Side-chain substitutions in a minibinder against a DUF3990 protein

The target is a DUF3990 domain-containing protein from a Poribacteria bacterium: MYLYHGSKQSFPTLKKRQAHAPPGRPPEEALDAIYLTPDFLFAFACAARPPGTSDMDLIKRLISFDNPDQFDPDETVYIYFVDLTKISDDKKIYIDPWQVAVTENEIIPDKVETYKAGDLWKYYRLVDNWD

The starting design is a 94-residue minibinder: LAFLLDIEGADATLLLPPNRRVAERERRRVRDDDGRPMWEVTWDVSPVDDPGRVHEVRVLFYDAKIDPALASENLVALEIDGEPESRFSPAAAQ

Modelled complex:
């Protein structure tokens, strides 16, 4: 079973990093970890988004950006595939149904796929406000 | 709390930590606004070492066999203890 990590950067391996979450998010989203998701499209949105804060609805596939004019559809995004069964249970922190924080120093991904950030619009609709 | 579950008749995967008891409370067949069939399933989820600490998980999803175009995204709603679990503001690159 694969989990996904999305980035604008090409890496030979995934290394843990100190995360910084927006205010109001749980502290487990701000760990020194490698963050993985079972949802390919969540990983995609995290890779494709412009600088600043983004808000997402991962069921309705709605997304908003603080800086929508900084979205570059021609940017390359990388989706890293990680076999969950290769990670020891004591190195995984299950945050919610969408997120696991991996506390290994380094993970070798099983596979990497590349896309254009503009493919985001095949799956998400941009919104200006949330009801 | 998270859960990872293969739902019979659909390919819906959500993260669940190890050492959990999962007990199906109910399931029913429902339809979306366009008449497309869905499942609504409710589970009770508890830690094996603390079975009195029960979380209600309710999932609404399409049957992937009925709509192959939604096979990877058949989840329609997820609620944990009555609260929707779908809105995120993930960390920005700093």
């Amino acid at each position: 079973m694969y989990l996904y990590h999305g980035s604008k950067q090409s890496f030979p391996t995934l290394k843990k990093r100190q995360a910084h979450a927006p205010p109001g998010r749980p502290p487990e989203e701000a760990l020194d970890a490698i963050y993985l998701t079972p949802d390919f499209l969540f990983a995609f949105a995290c890779a494709a988004r412009p600088p600043g804060t983004s808000d997402m609805d991962l069921i309705k596939r709605l997304i908003s950006f603080d800086n929508p004019d900084q979205f570059d559809p021609d940017e390359t995004v990388y989706i890293y595939f990680v076999d969950l069964t290769k990670i020891s249970d004591d190195k995984k922190i299950y945050i919610d149904p969408w997120q696991v924080a991996v506390t290994e120093n380094e993970i070798i991904p099983d596979k990497v796929e590349t896309y254009k950030a503009g493919d985001l619009w095949k799956y998400y609709r941009l919104v200006d406000n949330w009801d | 709390l998270a859960f990872l579950l293969d739902i019979e008749g659909a390919d819906a995967t959500l993260l669940l930590p190890p050492n959990r008891r999962v007990a199906e409370r109910e399931r029913r067949r429902v339809r979306d606004d366009d008449g497309r069939p869905m499942w609504e399933v409710t589970w009770d989820v508890s830690p094996v070492d603390d079975p009195g600490r029960v979380h209600e998980v309710r999932v609404l999803f399409y049957d992937a066999k009925i709509d192959p175009a939604l096979a990877s995204e058949n989840l329609v709603a997820l609620e944990i203890d009555g609260e929707p679990e779908s809105r995120f503001s993930p960390a920005a690159a700093q």

The site includes a largely nonpolar patch around target Met1, Pro38, Tyr94, Pro97 and Trp98, which meets the binder's strands. The binder's C-terminal loop runs along target Asp55 to Ile59 and reaches target Phe42 and Arg49. All structures and outcomes here are computational predictions, not experimental measurements.

Each step makes substitutions in the current lead, the best binder so far, and is compared with it. Target residues are marked as such; all others belong to the binder.

Step 1. Q: What does Ala77Met + Leu78Trp do to the starting design? A: It ranks worse, and the start remains the current lead. On their shared strand, Ala77 only grazes target Ile59, while Leu78 rests against target Pro97 and Trp98. The variant cannot be placed reliably on the target. Crowding by the larger side chains is plausible, but this step cannot separate them.

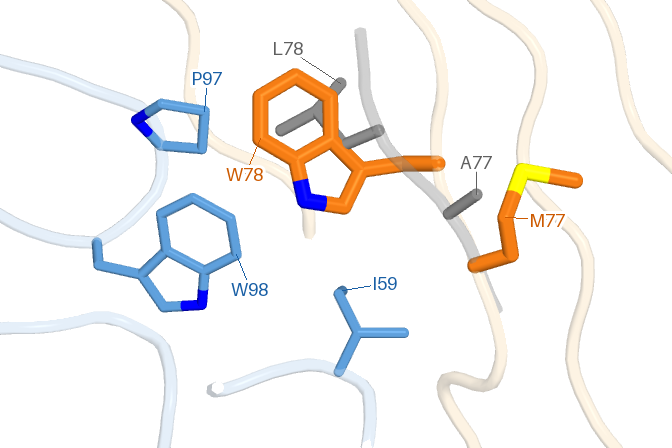
Ala77Met + Leu78Trp near target Ile59, Pro97 and Trp98, with old side chains gray, new ones orange and target residues blue. Here and below, any dashes link polar atoms that lie close in one sampled model; the discussion ignores those that don't recur across predictions.

Step 2. Q: How does the loop pair Ala69Pro + Leu70Glu fare? A: The predicted effect is positive, and the variant becomes the current lead. Neither position holds a steady target contact before or after. Elsewhere, Ala2, Phe3 and Leu4 gain packing on target Ile95, Pro97 and Pro38 respectively, while Leu14 and Leu15 lose some. Proline may stiffen the loop and shift the fit, but local contacts do not explain the gain.

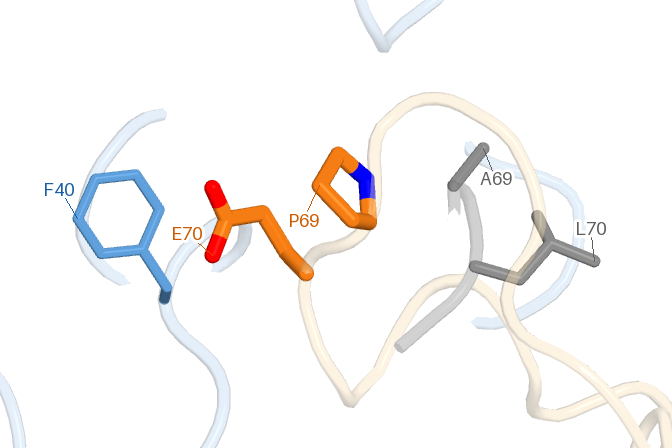
Ala69Pro + Leu70Glu near target Phe40, with the old binder overlaid on the new pose.

Step 3. Q: What follows from Phe88Ala in the C-terminal loop? A: The variant is far less likely to bind, by the model, and is dropped. Phe88 lies against target Leu58, Asp96 and Trp98, and its backbone hydrogen-bonds to that of target Met56. With alanine, no dependable complex emerges. A methyl group probably cannot fill the space the ring occupies.

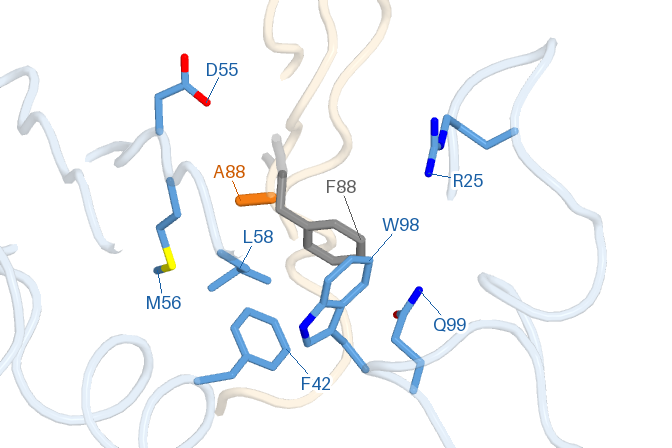
Phe88Ala among target Phe42, Met56, Leu58 and Trp98.

Step 4. Q: What is the effect of Glu73Ser? A: It ranks far worse, so glutamate stays. From its loop, Glu73 touches target Leu41 and forms a salt bridge with target Arg61. Serine has neither the reach nor the charge, and the binder's placement becomes uncertain. Either loss could be responsible.

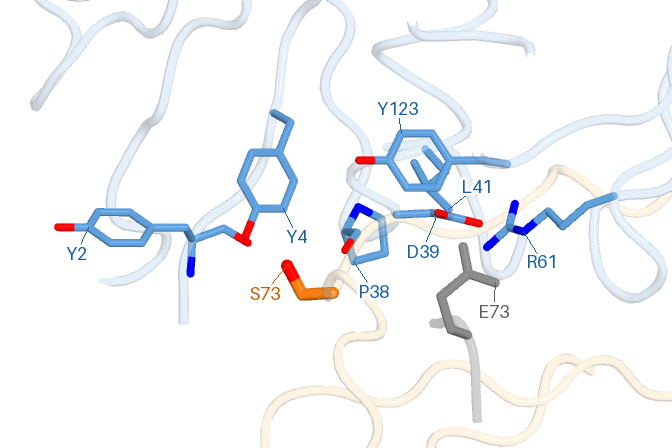
Glu73Ser, overlaid on the earlier pose, near target Asp39, Leu41 and Arg61.

Step 5. Q: How does Phe88Ala + Gln94Asn compare? A: The predicted effect is strongly negative, and neither is kept. In the current lead, the Phe88 ring meets target Leu58, Asp96 and Trp98, and the backbone of the terminal Gln94 hydrogen-bonds to target His5. The variant has no trustworthy pose. Step 3 suggests that removing the ring is enough to account for this.

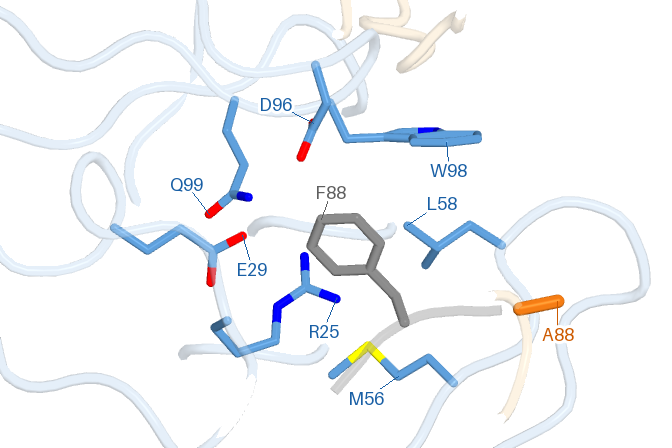
Phe88Ala, overlaid on the earlier pose, near target Leu58, Asp96 and Trp98.

Step 6. Q: What happens with Leu4Lys + Leu5Trp on the first strand? A: The pair ranks far worse and is set aside. Leu4 nestles among target Met1, Pro38, Tyr94 and Val100, while Leu5 only brushes the patch. The variant finds no convincing fit. Burying lysine's charge among nonpolar groups would be costly, though tryptophan's bulk may also interfere.

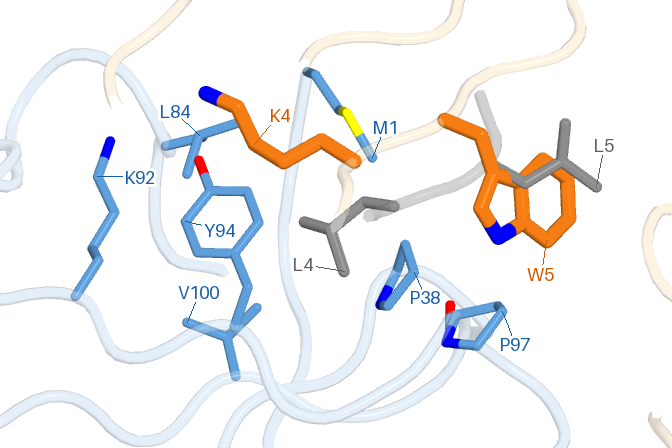
Leu4Lys + Leu5Trp, overlaid on the earlier pose, near target Met1, Pro38, Tyr94 and Val100.

Step 7. Q: Where does Glu73Tyr rank? A: About level, so the current lead stands. Tyrosine leans on target Asp39 in place of the salt bridge to target Arg61. Ala71 picks up target Leu41 and Leu5 gains a backbone hydrogen bond to target Pro97, while Ser72 loses hydrogen bonds. Read with step 4, this suggests that a large side chain's packing can substitute for the charge pair.

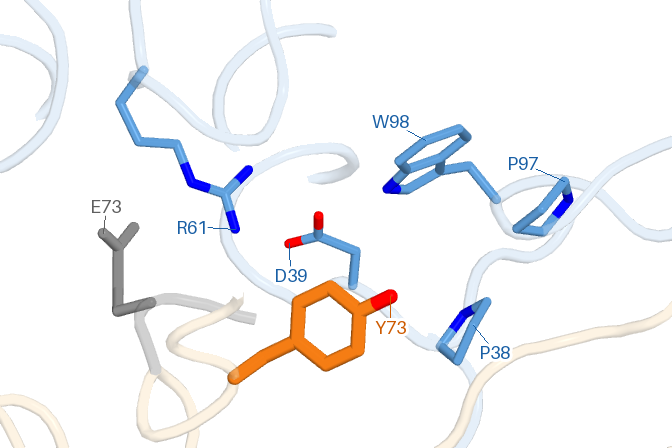
Glu73Tyr near target Asp39 and Arg61, with the old binder overlaid on the new pose.

Step 8. Q: What does Asp6Val do on the first strand? A: By the model, the variant is far more likely to bind, and it becomes the current lead. Aspartate touches target Met1; valine also reaches target Pro38. Leu4 gains target Trp98 and Gln99, and the Leu5 backbone hydrogen-bonds to that of target Pro97. Replacing a charge with a nonpolar, strand-favoring residue probably seats this strand better on the patch.

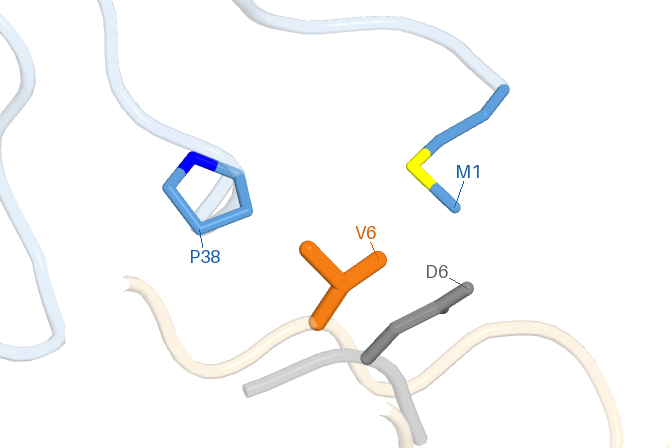
Asp6Val beside target Met1 and Pro38.

Step 9. Q: How does the strand pair Glu8Met + Leu78Trp fare? A: It ranks far worse and is discarded. Position 8 still touches target Met1, and position 78 still meets target Pro97 and Trp98, so the contacts leave the drop unexplained. Leu78Trp also appears in step 1, which casts suspicion on it without isolating it.

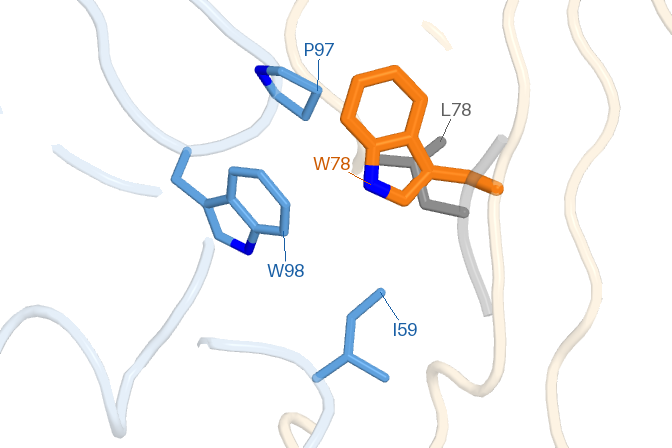
Leu78Trp beside target Ile59, Pro97 and Trp98.

Step 10. Q: What comes of the loop substitutions Glu70Leu + Glu85Val? A: The variant ranks better and takes over as the current lead. Glu70 touches only target Tyr123, whereas the restored leucine also meets target Phe40 and Leu41. Val85 settles against target Trp98, which glutamate only skims. Pro69 gains target Tyr4, and Glu73 regains its salt bridge. Both substitutions put nonpolar groups beside aromatic ones, so either or both may help.

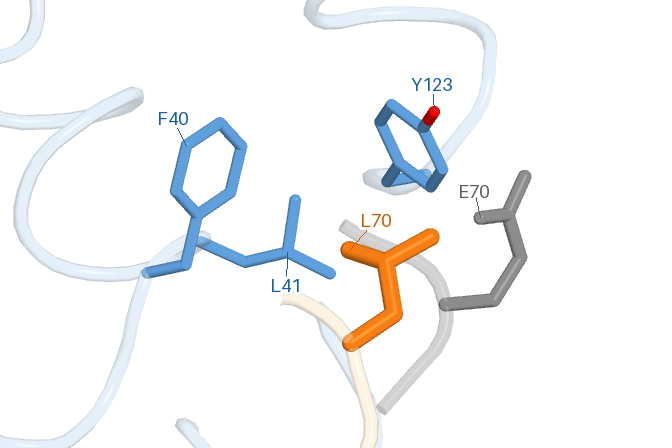
Glu70Leu beside target Phe40, Leu41 and Tyr123.

Step 11. Q: What is the effect of Pro69Trp + Val85Ile? A: The predicted effect is negative, and the current lead is unchanged. Pro69 sits against target Tyr4 and Phe40, but tryptophan finds no lasting partner. Leu70 loses target Phe40 and the Glu73 salt bridge breaks, while Ile85 keeps target Trp98. This hints at a disturbed loop around position 69, though isoleucine may contribute.

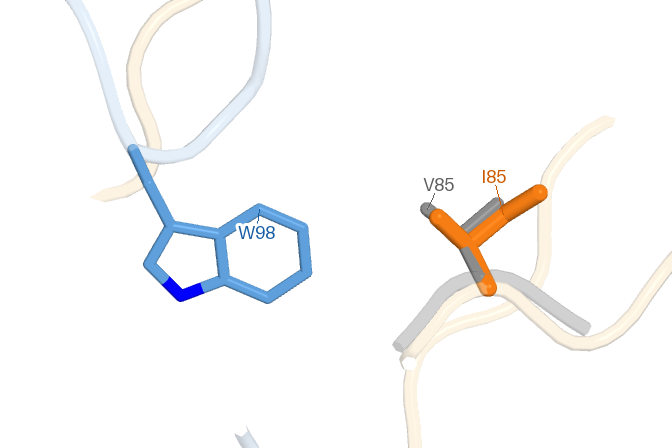
Val85Ile beside target Trp98.

Step 12. Q: How does Ala92Gln, near the C-terminus, compare? A: It ranks about the same and is not adopted. The backbone hydrogen bond with target His20 persists, and glutamine adds packing and a hydrogen bond to the backbone of target Gly52. The cost of ordering a flexible polar side chain and stripping its water may cancel that gain.

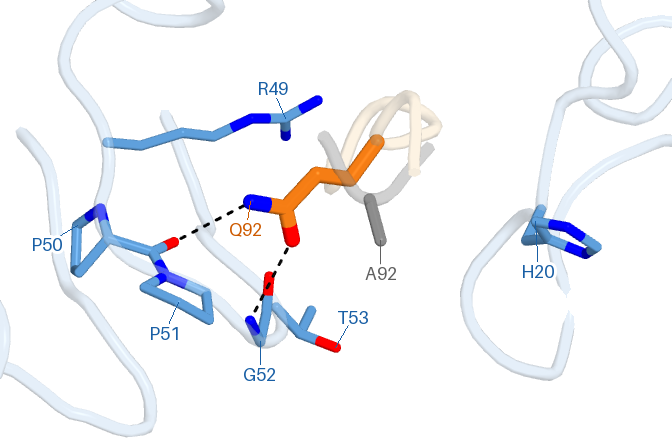
Ala92Gln near target His20, Arg49 and Gly52.

Step 13. Q: What does Ala77Met do alone? A: The predicted effect is neutral, and alanine stays. Either side chain makes only glancing contact with target Ile59. This tolerance points further toward Leu78Trp as the trouble in step 1, although the current lead has changed since then.

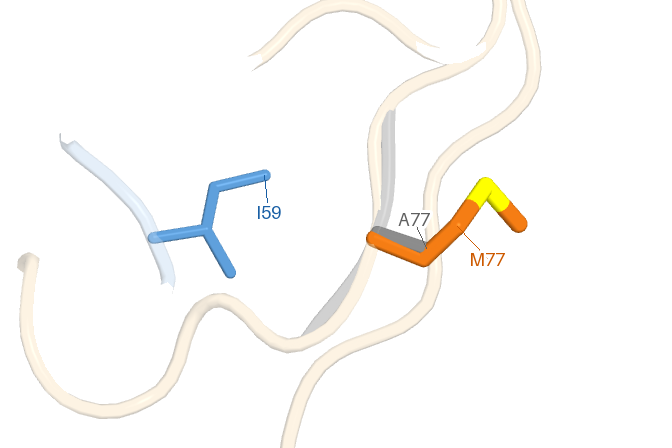
Ala77Met beside target Ile59.

Step 14. Q: What happens with Leu15Phe + Ser72Asn? A: The model rates this variant less likely to bind, and it is dropped. Both old side chains are marginal to the interface. On the second strand, Phe15 now presses on target Met1, Leu84 and Tyr94, while loop residue Asn72 meets target Pro38 and Asp39. However, Leu4 loses target Leu3, Leu70 loses target Tyr123, and the Glu73 salt bridge goes. The new contacts may displace more useful ones.

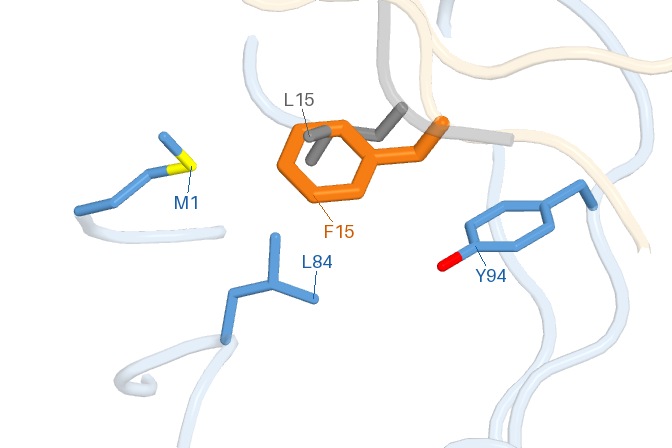
Leu15Phe beside target Met1, Leu84 and Tyr94.

Step 15. Q: Where does Leu70Trp rank? A: It ranks worse, so leucine remains. Both side chains contact target Phe40, Leu41 and Tyr123, so lost partners do not explain the result. The broad, rigid ring may simply fit this surface less well.

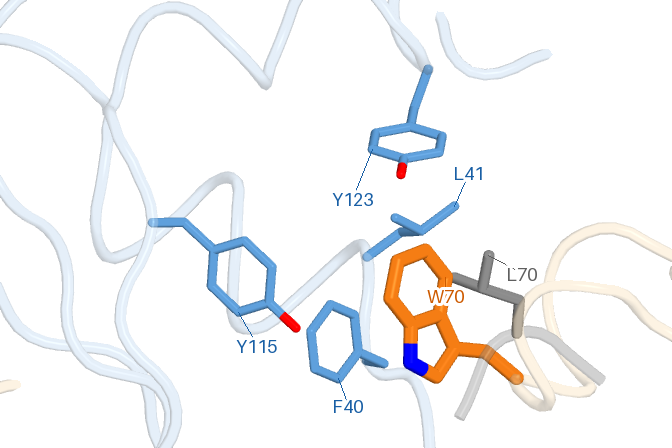
Leu70Trp among target Phe40, Leu41, Tyr115 and Tyr123.

Step 16. Q: What follows from Phe3Asp + Arg87Ala? A: A large negative effect is predicted, and neither is carried forward. In loops near opposite ends of the chain, Phe3 rests on target Pro97 and Arg87 on target Trp130. The variant's position on the target is unresolved. Putting a charge beside proline or removing the long side chain beside tryptophan could each be costly.

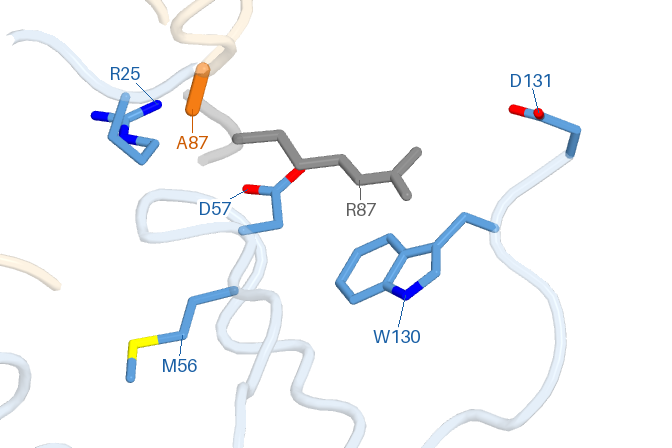
Arg87Ala, overlaid on the earlier pose, near target Asp57 and Trp130.

Step 17. Q: How does Val6Asp + Ser86Gly fare? A: It ranks far worse, leaving the current lead in place. Position 6 loses target Pro38, and Leu4 loses target Leu3, Trp98 and Gln99. In the C-terminal loop, Gly86 keeps the backbone hydrogen bond with target Leu58 but lacks serine's hydrogen bond to target Asp57 and its contact with target Ile59. Reversing step 8 probably explains much of the drop; glycine's share is unknown.

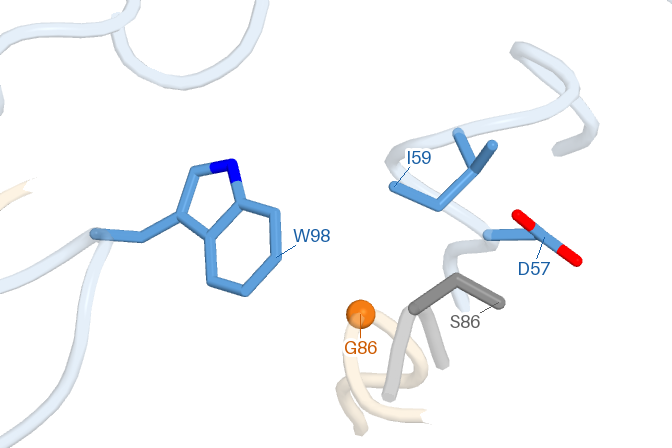
Ser86Gly near target Asp57, Ile59 and Trp98.

Step 18. Q: What comes of the loop pair Leu16Val + Ala93Val? A: The variant is about as likely to bind, by the model, and is not kept. Position 16 stays at the fringe of target Tyr94. Ala93 lies against target Arg49, whereas valine only brushes it and target Arg17 to His20. Both positions seem peripheral, though opposing effects could cancel.

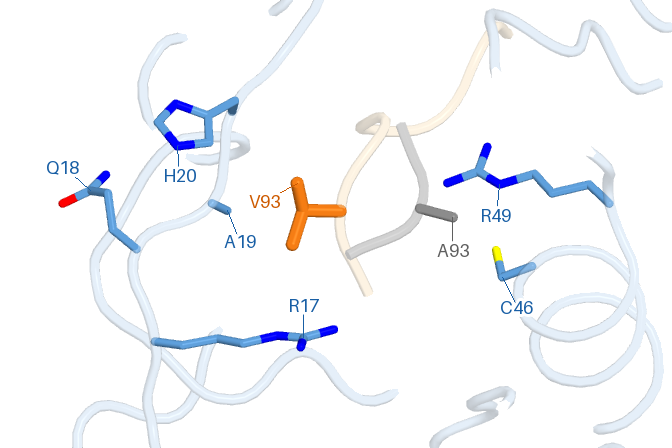
Ala93Val near target Arg17, His20 and Arg49.

Step 19. Q: What is the effect of Glu40Arg + Leu70Ala? A: It ranks worse and is set aside. Binder position 40, on a strand, has no steady target contact in either form. Ala70 gives up leucine's packing on target Phe40, Leu41 and Tyr123, and the Glu73 salt bridge disappears. Lost packing is the likelier cause, though the charge reversal is not tested alone.

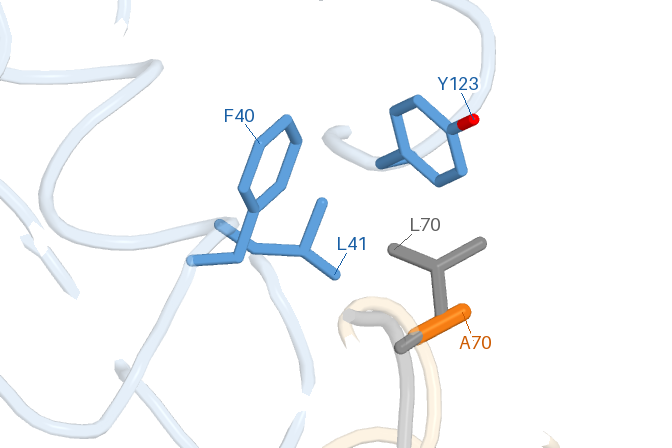
Leu70Ala beside target Phe40, Leu41 and Tyr123.

The best design overall comes from step 10. It carries Asp6Val + Ala69Pro + Glu85Val, with position 70 back to leucine, ranks far better than the start and has a confidently predicted interface.

Its sequence is: LAFLLVIEGADATLLLPPNRRVAERERRRVRDDDGRPMWEVTWDVSPVDDPGRVHEVRVLFYDAKIDPPLASENLVALEIDGEPVSRFSPAAAQ

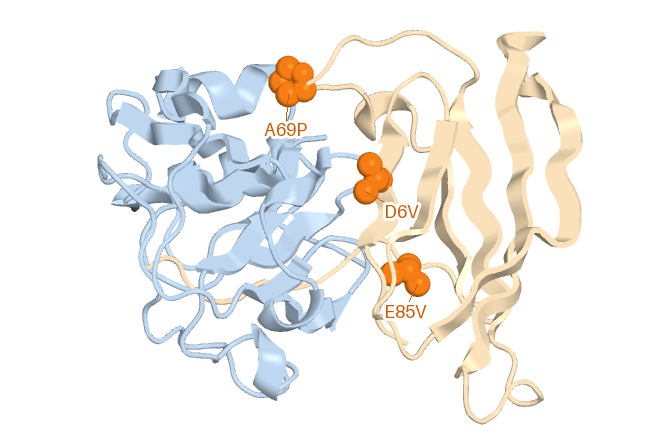
The final complex, with the target pale blue, the binder pale orange and side chains that differ from the start as orange spheres.

Against this target, the predictions favor a nonpolar first strand, with Leu4 and Val6 covering the patch around target Pro38 and the Leu5 backbone bonded to target Pro97. They also favor the Phe88 ring beside target Leu58, in a loop that hydrogen-bonds along target Asp55 to Leu58. Single substitutions directly support Val6 and Phe88.

At position 70, a medium nonpolar side chain appears to suit target Phe40, Leu41 and Tyr123. Position 73 seems to need reach, from either glutamate or tyrosine. Phe3, Pro69, Leu78, Val85, Ser86 and Arg87 are worth keeping, though their evidence comes only from paired substitutions.

The predictions disfavor aspartate at position 6, alanine at 88, serine at 73 and tryptophan at 70. Less certainly, they argue against charge at positions 3 and 4 and tryptophan at 69 and 78. Longer side chains at 77 and 92 bring no predicted benefit, even where they add contacts.